Researcher: The target is a bacterial 8-oxo-dGTP diphosphatase: MIHVSAAIIKKETGEILICQRGAGGVCEYLWEFPGGKLEPGETSEECLLRECREELGIEIMVQELFAQTTYAYPEITIAFSFFRAKLIQGEPKAEVHESIKWVLPVELKFYEFCPADVAVVERLLVNQ

The starting antibody Fv has a heavy chain (HC) and a light chain (LC), each numbered sequentially: VH: QVQLLESGGGLVQPGRSLRLSCAASGFTINLSRMHWVRQPPGKGLEWVSGSSFLTGKTVYADSVKGRFTISRDSAKNSLHLQMNSLRVEDTALYYCAKGPLRIGGSFLSENSLDIWGQGTMVTVSS VL: AIRMTQSPSSLSASVGDRVTITCRASQSIKRFLNWYQQKPGKAPNLLIYAASRLQSGVPSRFSGSGSGTDFTLTISSLQPEDFATYYCQQGRTREPTFGGGTKVEIK

The two are predicted to dock like this:
């Protein structure tokens, strides 16, 4: 089973960071919360700090676990851990994403998300 | 073992049709972007077509648009290329290739081609 | 479609040489640039993805750099098995495009 950590990053305005995947993959051009696969020996928090630095050029503070889900693709099941997080420093850059946006939680409904993220988005919309 | 095996190539006259097949083993094509890439003898690589299963979207190079159709057969775990109205310039070794499955938010390049078949030769000549 | 221009089209080098191949995109492709190696009679192999990340199993003598429009593949100390043709490929759009290739030959 593959383990993935993702961050629901909020800035002072209450806006959440969402990222659009590039061309070619399973979720091409769909939206997602940033994160990635855990490296051997890495905690979820260490993974999120590393991924945010490498892919977005930002520093975050990882807060509480918001949701854990599993998503079954054909022949593979993936365990996701979604953490709330706060932007500490930097402006995110779309160097490895097609686009990135800061959006209010209510605006999440206007974006088409990767299947694994849909249940989390629905929960964010309900738990306002 | 992840493998791709192309078949269906051959010698055909201009204006005729040919159907290529690509059998996948060791993975399901349902989660991967699948591609056809061709290489004319002694020349470089040319991307031909791609297919993404989740969105159902297909994309074609301008040189083949309207003549070629990419498709998947999930039951056989295979990719196909229907080539109609063949031209001499379609002569090439045709490779089947797949994109990697990238999971979660971490993405570096989703539109790379990490596994390739050995190719099937198509010769269009009168 | 985004045009990819490789330079040089061919080069001759000796075992142990440092080899540099360049690739330029007609418009920004950010870091969506991949490198492939192809030996005669064989299918291409992915070497580098996302401009600078090594594919699993690729020797550390291979490295990639660049962002935007200008990219470089470097082989720090050429080995006998590295004589091949190298292709860059942009993966930013739904229509990937390849460079024309660089043939690396033994001197």
């Amino acid at each position: 089973m593959i383990h993935v950590s993702a961050a629901i990053i909020k800035k002072e305005t209450g806006e959440i960071l969402i990222c659009q995947r590039g061309a070619g993959g399973v979720c091409e051009y769909l939206w997602e919360f940033p994160g990635g696969k855990l490296e051997p020996g890495e905690t979820s928090e260490e993974c999120l700090l590393r991924e945010c630095r490498e892919e977005l050029g930002i520093e975050i503070m990882v807060q509480e676990l918001f949701a854990q889900t599993t998503y079954a693709y054909p022949e593979i099941t993936i365990a996701f851990s979604f953490f709330r997080a706060k932007l500490i420093q930097g402006e995110p850059k779309a160097e490895v994403h097609e686009s990135i946006k800061w959006v209010l939680p209510v605006e999440l409904k206007f974006y088409e998300f990767c299947p694994a993220d849909v249940a989390v988005v629905e929960r964010l919309l309900v738990n306002q | 073992q992840v493998q791709l095996l192309e078949s269906g190539g051959g010698l055909v006259q201009p204006g005729r049709s040919l159907r290529l097949s690509c059998a996948a083993s060791g993975f399901t094509i349902n989660l991967s972007r699948m591609h056809w890439v061709r290489q004319p003898p002694g020349k470089g690589l040319e991307w031909v077509s791609g297919s993404s299963f989740l969105t159902g979207k297909t994309v074609y190079a301008d040189s083949v648009k309207g003549r070629f159709t990419i498709s998947r057969d999930s039951a056989k775990n295979s990719l196909h290329l229907q080539m109609n109205s063949l031209r001499v310039e379609d002569t090439a070794l045709y490779y089947c290739a797949k994109g990697p499955l990238r999971i979660g938010g971490s993405f570096l390049s989703e539109n790379s081609l990490d596994i390739w078949g050995q190719g099937t030769m198509v010769t269009v000549s009168s | 479609a985004i045009r990819m221009t490789q330079s040089p089209s061919s080069l001759s080098a000796s075992v142990g040489d440092r080899v540099t191949i360049t690739c330029r995109a007609s418009q920004s492709i950010k870091r969506f640039l991949n490198w492939y190696q192809q030996k005669p009679g064989k299918a291409p192999n992915l070497l580098i993805y996302a401009a600078s990340r090594l594919q699993s199993g690729v020797p550390s003598r291979f490295s990639g750099s660049g962002s935007g429009t200008d990219f470089t593949l470097t082989i720090s100390s050429l080995q006998p098995e590295d004589f091949a043709t190298y292709y860059c490929q942009q993966g930013r759009t739904r229509e990937p495009t390849f460079g024309g290739g660089t043939k690396v030959e033994i001197k």

Modeller: Every structure and outcome here is computed, with no lab measurement behind it.

Researcher: Hypothetically, would HC p.Leu31Arg with HC p.Phe53Asp make binding worse or better?

Modeller: Better, by prediction, so both carry forward. In CDR-H1, HC Arg31 lies against target Tyr73 and Pro74, as the leucine does. In CDR-H2, HC Asp53 settles against target Val26, which the phenylalanine only grazes. Elsewhere, one hydrogen bond forms and another breaks. These modest shifts don't clearly explain the gain, and neither replacement can be credited alone.

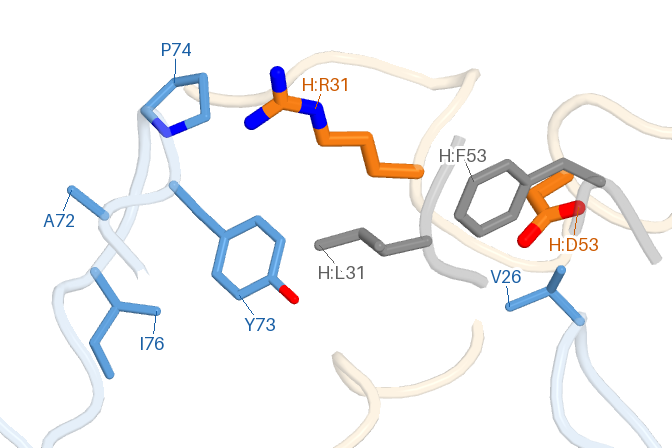
HC p.Leu31Arg and HC p.Phe53Asp, with old side chains gray, new ones orange, and target residues including Val26, Tyr73 and Pro74 blue. Each close-up shows one of several predicted models, with close polar atoms joined by dashes; the text goes by what most predictions agree on, which may be fewer bonds.

Researcher: Does binding get worse or better on adding HC p.Gly104Arg?

Modeller: Better, the predictions say, and this mutant becomes the best design so far. The CDR-H3 glycine hardly reaches the target. Arginine forms salt bridges with target Glu32 and Asp117, hydrogen-bonds to the Phe33 backbone, and rests against Val4, Gly35, Gly36 and Phe80. Its length and positive tip appear to suit an unfilled acidic pocket.

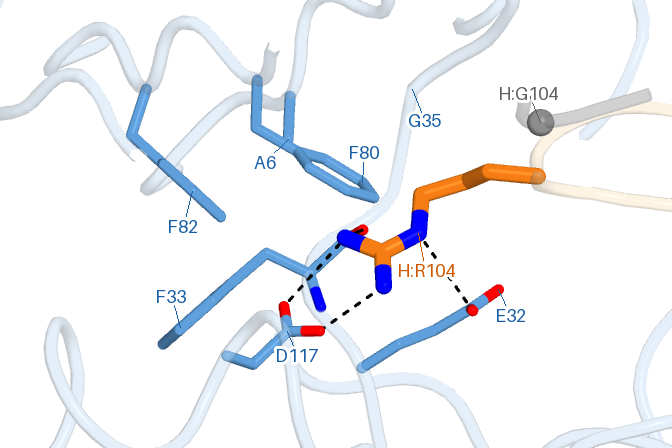
HC p.Gly104Arg near target Glu32, Phe33, Phe80 and Asp117, with the old binder laid onto the new pose.

Researcher: Does LC p.Lys30Arg improve recognition of the target?

Modeller: No, predicted recognition worsens, so lysine stays. From CDR-L1, it hydrogen-bonds to the backbones of target Ala94, His97 and Glu98. Arginine keeps the charge but loses the Ala94 bond, suggesting that lysine's compact tip fits this backbone arrangement better.

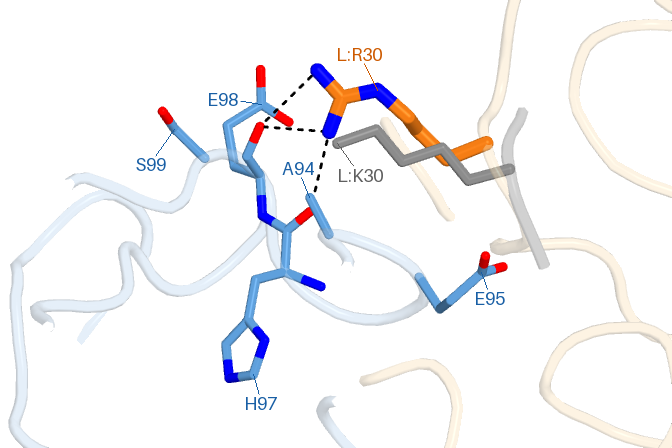
LC p.Lys30Arg beside target Ala94, His97 and Glu98.

Researcher: Would HC p.Gly105Thr make the binder worse or better?

Modeller: Worse, as modelled, and glycine is kept. This CDR-H3 glycine brushes target Gly35, Gly36, Glu51 and Glu55. Threonine instead contacts target Glu32 and His97, bonding to Glu32 through its backbone, while HC Arg102 and HC Ile103 lose their backbone hydrogen bonds to target Arg21. A branched side chain probably disturbs the loop's shape.

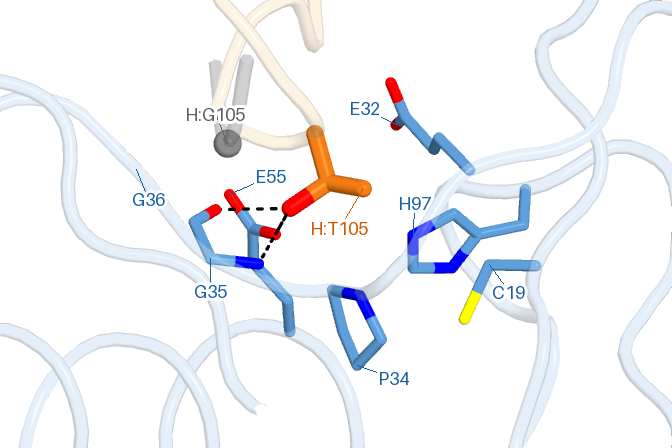
HC p.Gly105Thr among target Glu32, Gly35, Gly36 and His97.

Researcher: Can you tell me whether binding gets worse or better with HC p.Asn30Asp?

Modeller: Most likely neither: the prediction is about the same, and the replacement is not kept. Neither side chain makes lasting contact with the target from this CDR-H1 position, so the added charge seems to have little to act on.

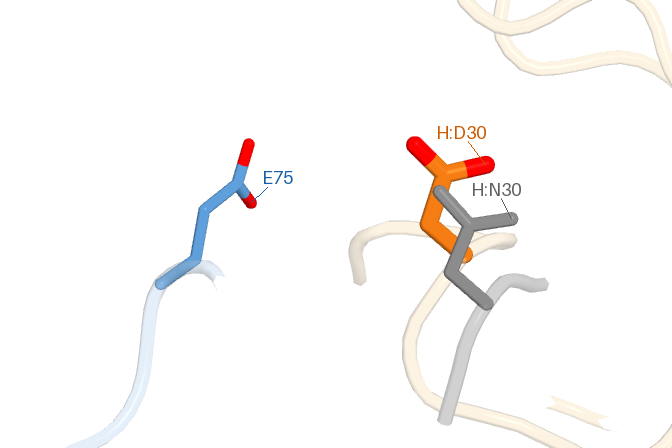
HC p.Asn30Asp shown with target Glu75.

Researcher: Do HC p.Thr28Asn and HC p.Arg104Tyr together improve recognition?

Modeller: No, computed recognition worsens, and both are dropped. In CDR-H1, HC Asn28 loses threonine's hydrogen bond to target Glu75. HC Tyr104 lies against target Ile2, Val4, Lys37 and Ile78, giving up arginine's salt bridges and its bond to target Phe33. Either set of lost polar contacts could account for the decline.

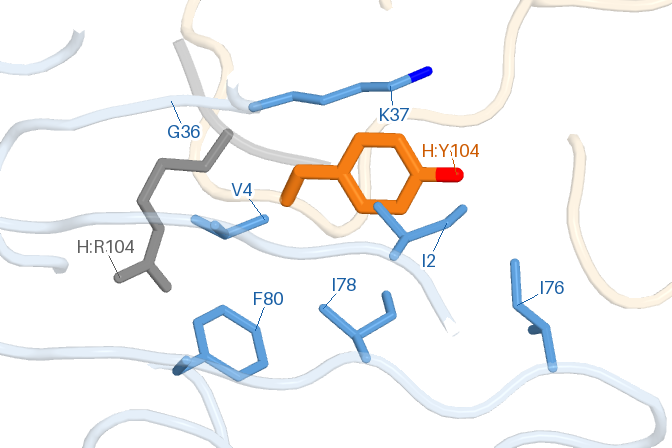
HC p.Arg104Tyr among target Ile2, Val4, Lys37 and Ile78.

Researcher: Hypothetically, would HC p.Arg104Met alone weaken or strengthen binding?

Modeller: It is predicted to weaken it, so arginine remains. Methionine finds nonpolar contact with target Phe80, Cys114 and Ala116, but has no charge to pair with Glu32 or Asp117. Taken with glycine and tyrosine, this suggests that the pocket rewards positive charge and hydrogen bonding beyond simple bulk.

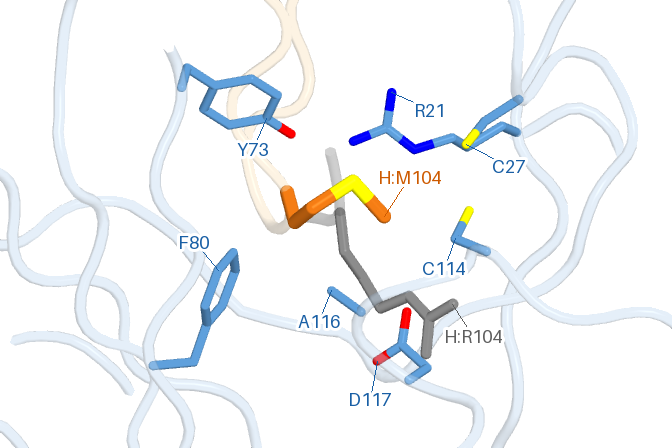
HC p.Arg104Met near target Phe80, Cys114, Ala116 and Asp117, with the old binder laid onto the new pose.

Researcher: Does binding get worse or better with HC p.Ser52Asn plus HC p.Leu54Phe?

Modeller: Better, by prediction, making this mutant the best design so far. Just before these replacements, neither CDR-H2 residue holds the target steadily. Now HC Asn52 hydrogen-bonds to the backbones of target Gly24 and Gly25, and HC Phe54 rests on target Val26 and Pro74. HC Arg33 also gains a bond to target Gly24 and contact with Gly25. An amide suits exposed glycine backbone, and an aromatic ring suits nonpolar side chains, so either or both may contribute.

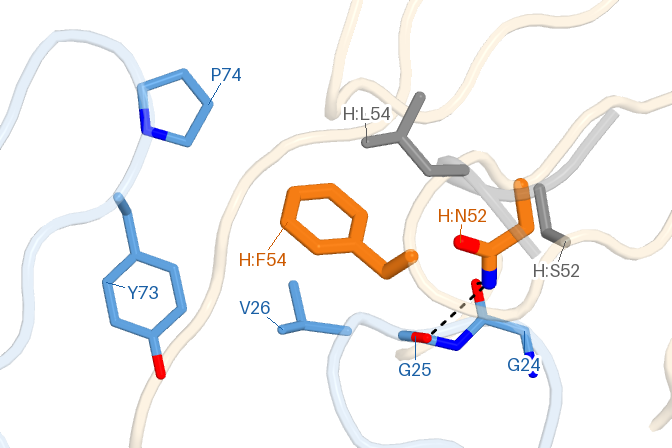
HC p.Ser52Asn and HC p.Leu54Phe near target Gly24, Gly25, Val26 and Pro74, with the old binder laid onto the new pose.

Researcher: Does combining HC p.Arg31Ala and HC p.Phe107His confer improved recognition?

Modeller: No, modelled recognition worsens, and neither is kept. HC Ala31 loses arginine's contact with target Pro74. In CDR-H3, HC His107 trades phenylalanine's contact with target Glu54 for hydrogen bonds to Arg21 and Glu32. Although HC Asp53 gains a bond to target Val26, HC Arg33 loses its bond to target Gly24, and HC Thr28 its backbone bond to target Glu75. This mutant alone cannot tell us which replacement is responsible.

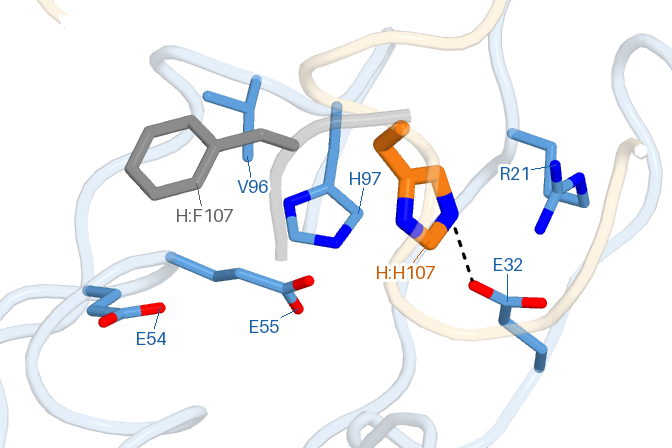
HC p.Phe107His among target Arg21, Glu32, Glu54 and His97.

Researcher: Would HC p.Leu101Arg make binding worse or better?

Modeller: Worse, as computed, so this CDR-H3 leucine stays. Arginine preserves the contact with target Val26 and adds a salt bridge to Glu75. However, HC Asn52 loses its bond to target Gly24, and HC Ile103 comes away from target Phe80. The new charge pair apparently fails to repay those losses.

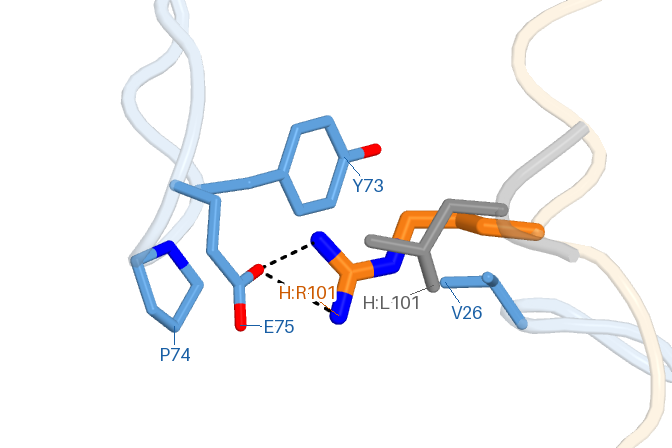
HC p.Leu101Arg beside target Val26, Tyr73, Pro74 and Glu75.

Researcher: Which way does binding go with HC p.Ser32Tyr and HC p.Arg102Tyr?

Modeller: It is predicted to be far worse, and both are discarded. In CDR-H1, HC Tyr32 only skims target Glu75, where serine has no stable contact. HC Tyr102 exchanges arginine's backbone bond to target Arg21 for side-chain bonds to Arg21 and Glu32. Meanwhile, HC Arg33 and HC Asn52 both lose their bonds to target Gly24. The added rings may shift the antibody against that loop.

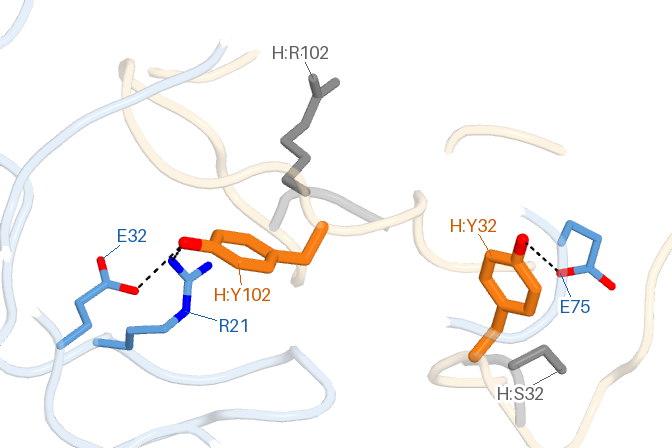
HC p.Ser32Tyr and HC p.Arg102Tyr with target Arg21, Glu32 and Glu75.

Researcher: Does HC p.Arg102Tyr improve recognition when paired with HC p.Arg31Ala?

Modeller: No, predicted recognition worsens, and both arginines stay. Here HC Ala31 still contacts target Pro74, but HC Tyr102 loses the backbone bond and scarcely meets target Arg21. The same bonds to target Gly24 disappear again. That casts suspicion on the shared tyrosine, though no mutant isolates it.

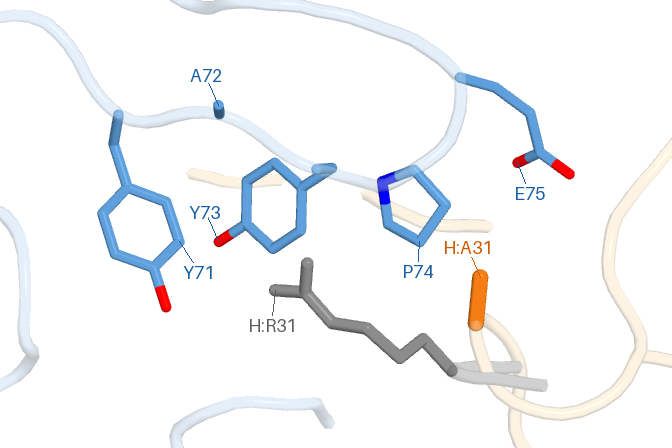
HC p.Arg31Ala beside target Tyr73, Pro74 and Glu75.

Researcher: Hypothetically, would HC p.Phe107His by itself make binding worse or better?

Modeller: Neither, as modelled, so phenylalanine is retained. Histidine only brushes target Glu54, which phenylalanine sits against, and lacks the hydrogen bonds seen in the double mutant. That earlier decline therefore probably comes from HC p.Arg31Ala or from the combination.

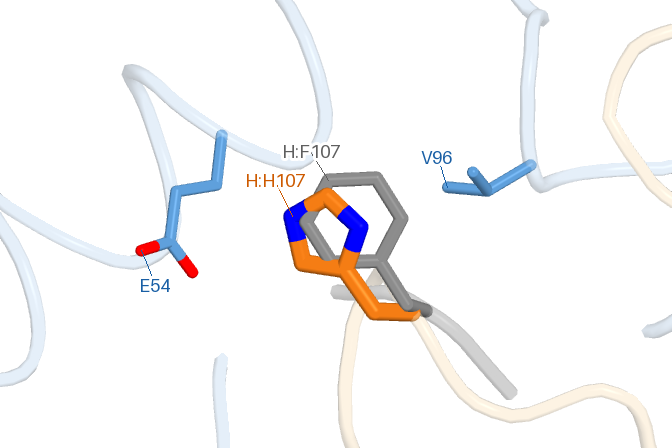
HC p.Phe107His near target Glu54 and Val96.

Researcher: Can you tell me whether binding gets worse or better with LC p.Lys30Leu?

Modeller: Worse, by prediction, and lysine stays again. Leucine touches target Glu98, but its side chain cannot donate lysine's hydrogen bonds to the backbones of Ala94, His97 and Glu98. Framework residue LC Ser67 also loses its bond to target Glu95. With arginine falling short too, the site seems to need a donor of the proper shape.

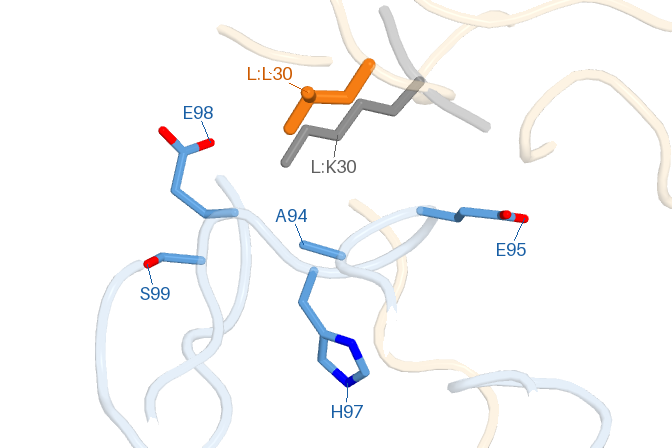
LC p.Lys30Leu beside target Ala94, Glu95, His97 and Glu98.

Researcher: Which design is best overall?

Modeller: The one carrying HC p.Leu31Arg, p.Ser52Asn, p.Phe53Asp, p.Leu54Phe and p.Gly104Arg. It is predicted to bind far better than the start, with a confidently modelled interface: VH: QVQLLESGGGLVQPGRSLRLSCAASGFTINRSRMHWVRQPPGKGLEWVSGSNDFTGKTVYADSVKGRFTISRDSAKNSLHLQMNSLRVEDTALYYCAKGPLRIRGSFLSENSLDIWGQGTMVTVSS VL: AIRMTQSPSSLSASVGDRVTITCRASQSIKRFLNWYQQKPGKAPNLLIYAASRLQSGVPSRFSGSGSGTDFTLTISSLQPEDFATYYCQQGRTREPTFGGGTKVEIK

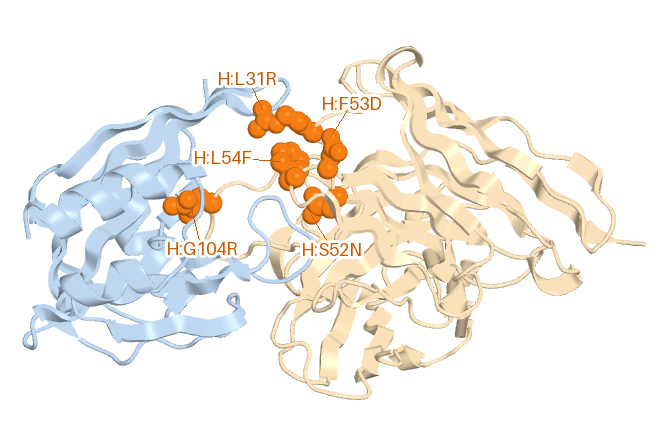
The whole final complex, with the target pale blue, the binder pale orange, and side chains that differ from the start as orange spheres.

Researcher: What does this target want from a binder?

Modeller: The predictions favor a long, positive side chain, HC Arg104, reaching target Glu32 and Asp117, with a flexible HC Gly105 beside it. Around them, CDR-H3 holds target Arg21 through the backbones of HC Arg102 and HC Ile103 and a salt bridge from HC Glu110. They also favor hydrogen-bond donors, HC Arg33 and HC Asn52, at the target's Gly24 and Gly25 loop, and sizeable side chains, HC Arg31 and HC Phe54, against target Pro74, though the evidence for those replacements comes from pairs.

On the light chain, they favor LC Lys30 for bonding to the target's backbone. LC Arg53, Arg92 and Arg94 pair with target Glu54, Glu98 and Glu28 respectively, but no mutant tests their worth.

The predictions argue against uncharged residues at HC 104, threonine at HC 105, arginine or leucine at LC 30 and, less certainly, alanine at HC 31 or tyrosine at HC 102. They also disfavor gaining a contact at the expense of established ones, as arginine does at HC 101, especially when hydrogen bonds to target Arg21 or Gly24 are lost.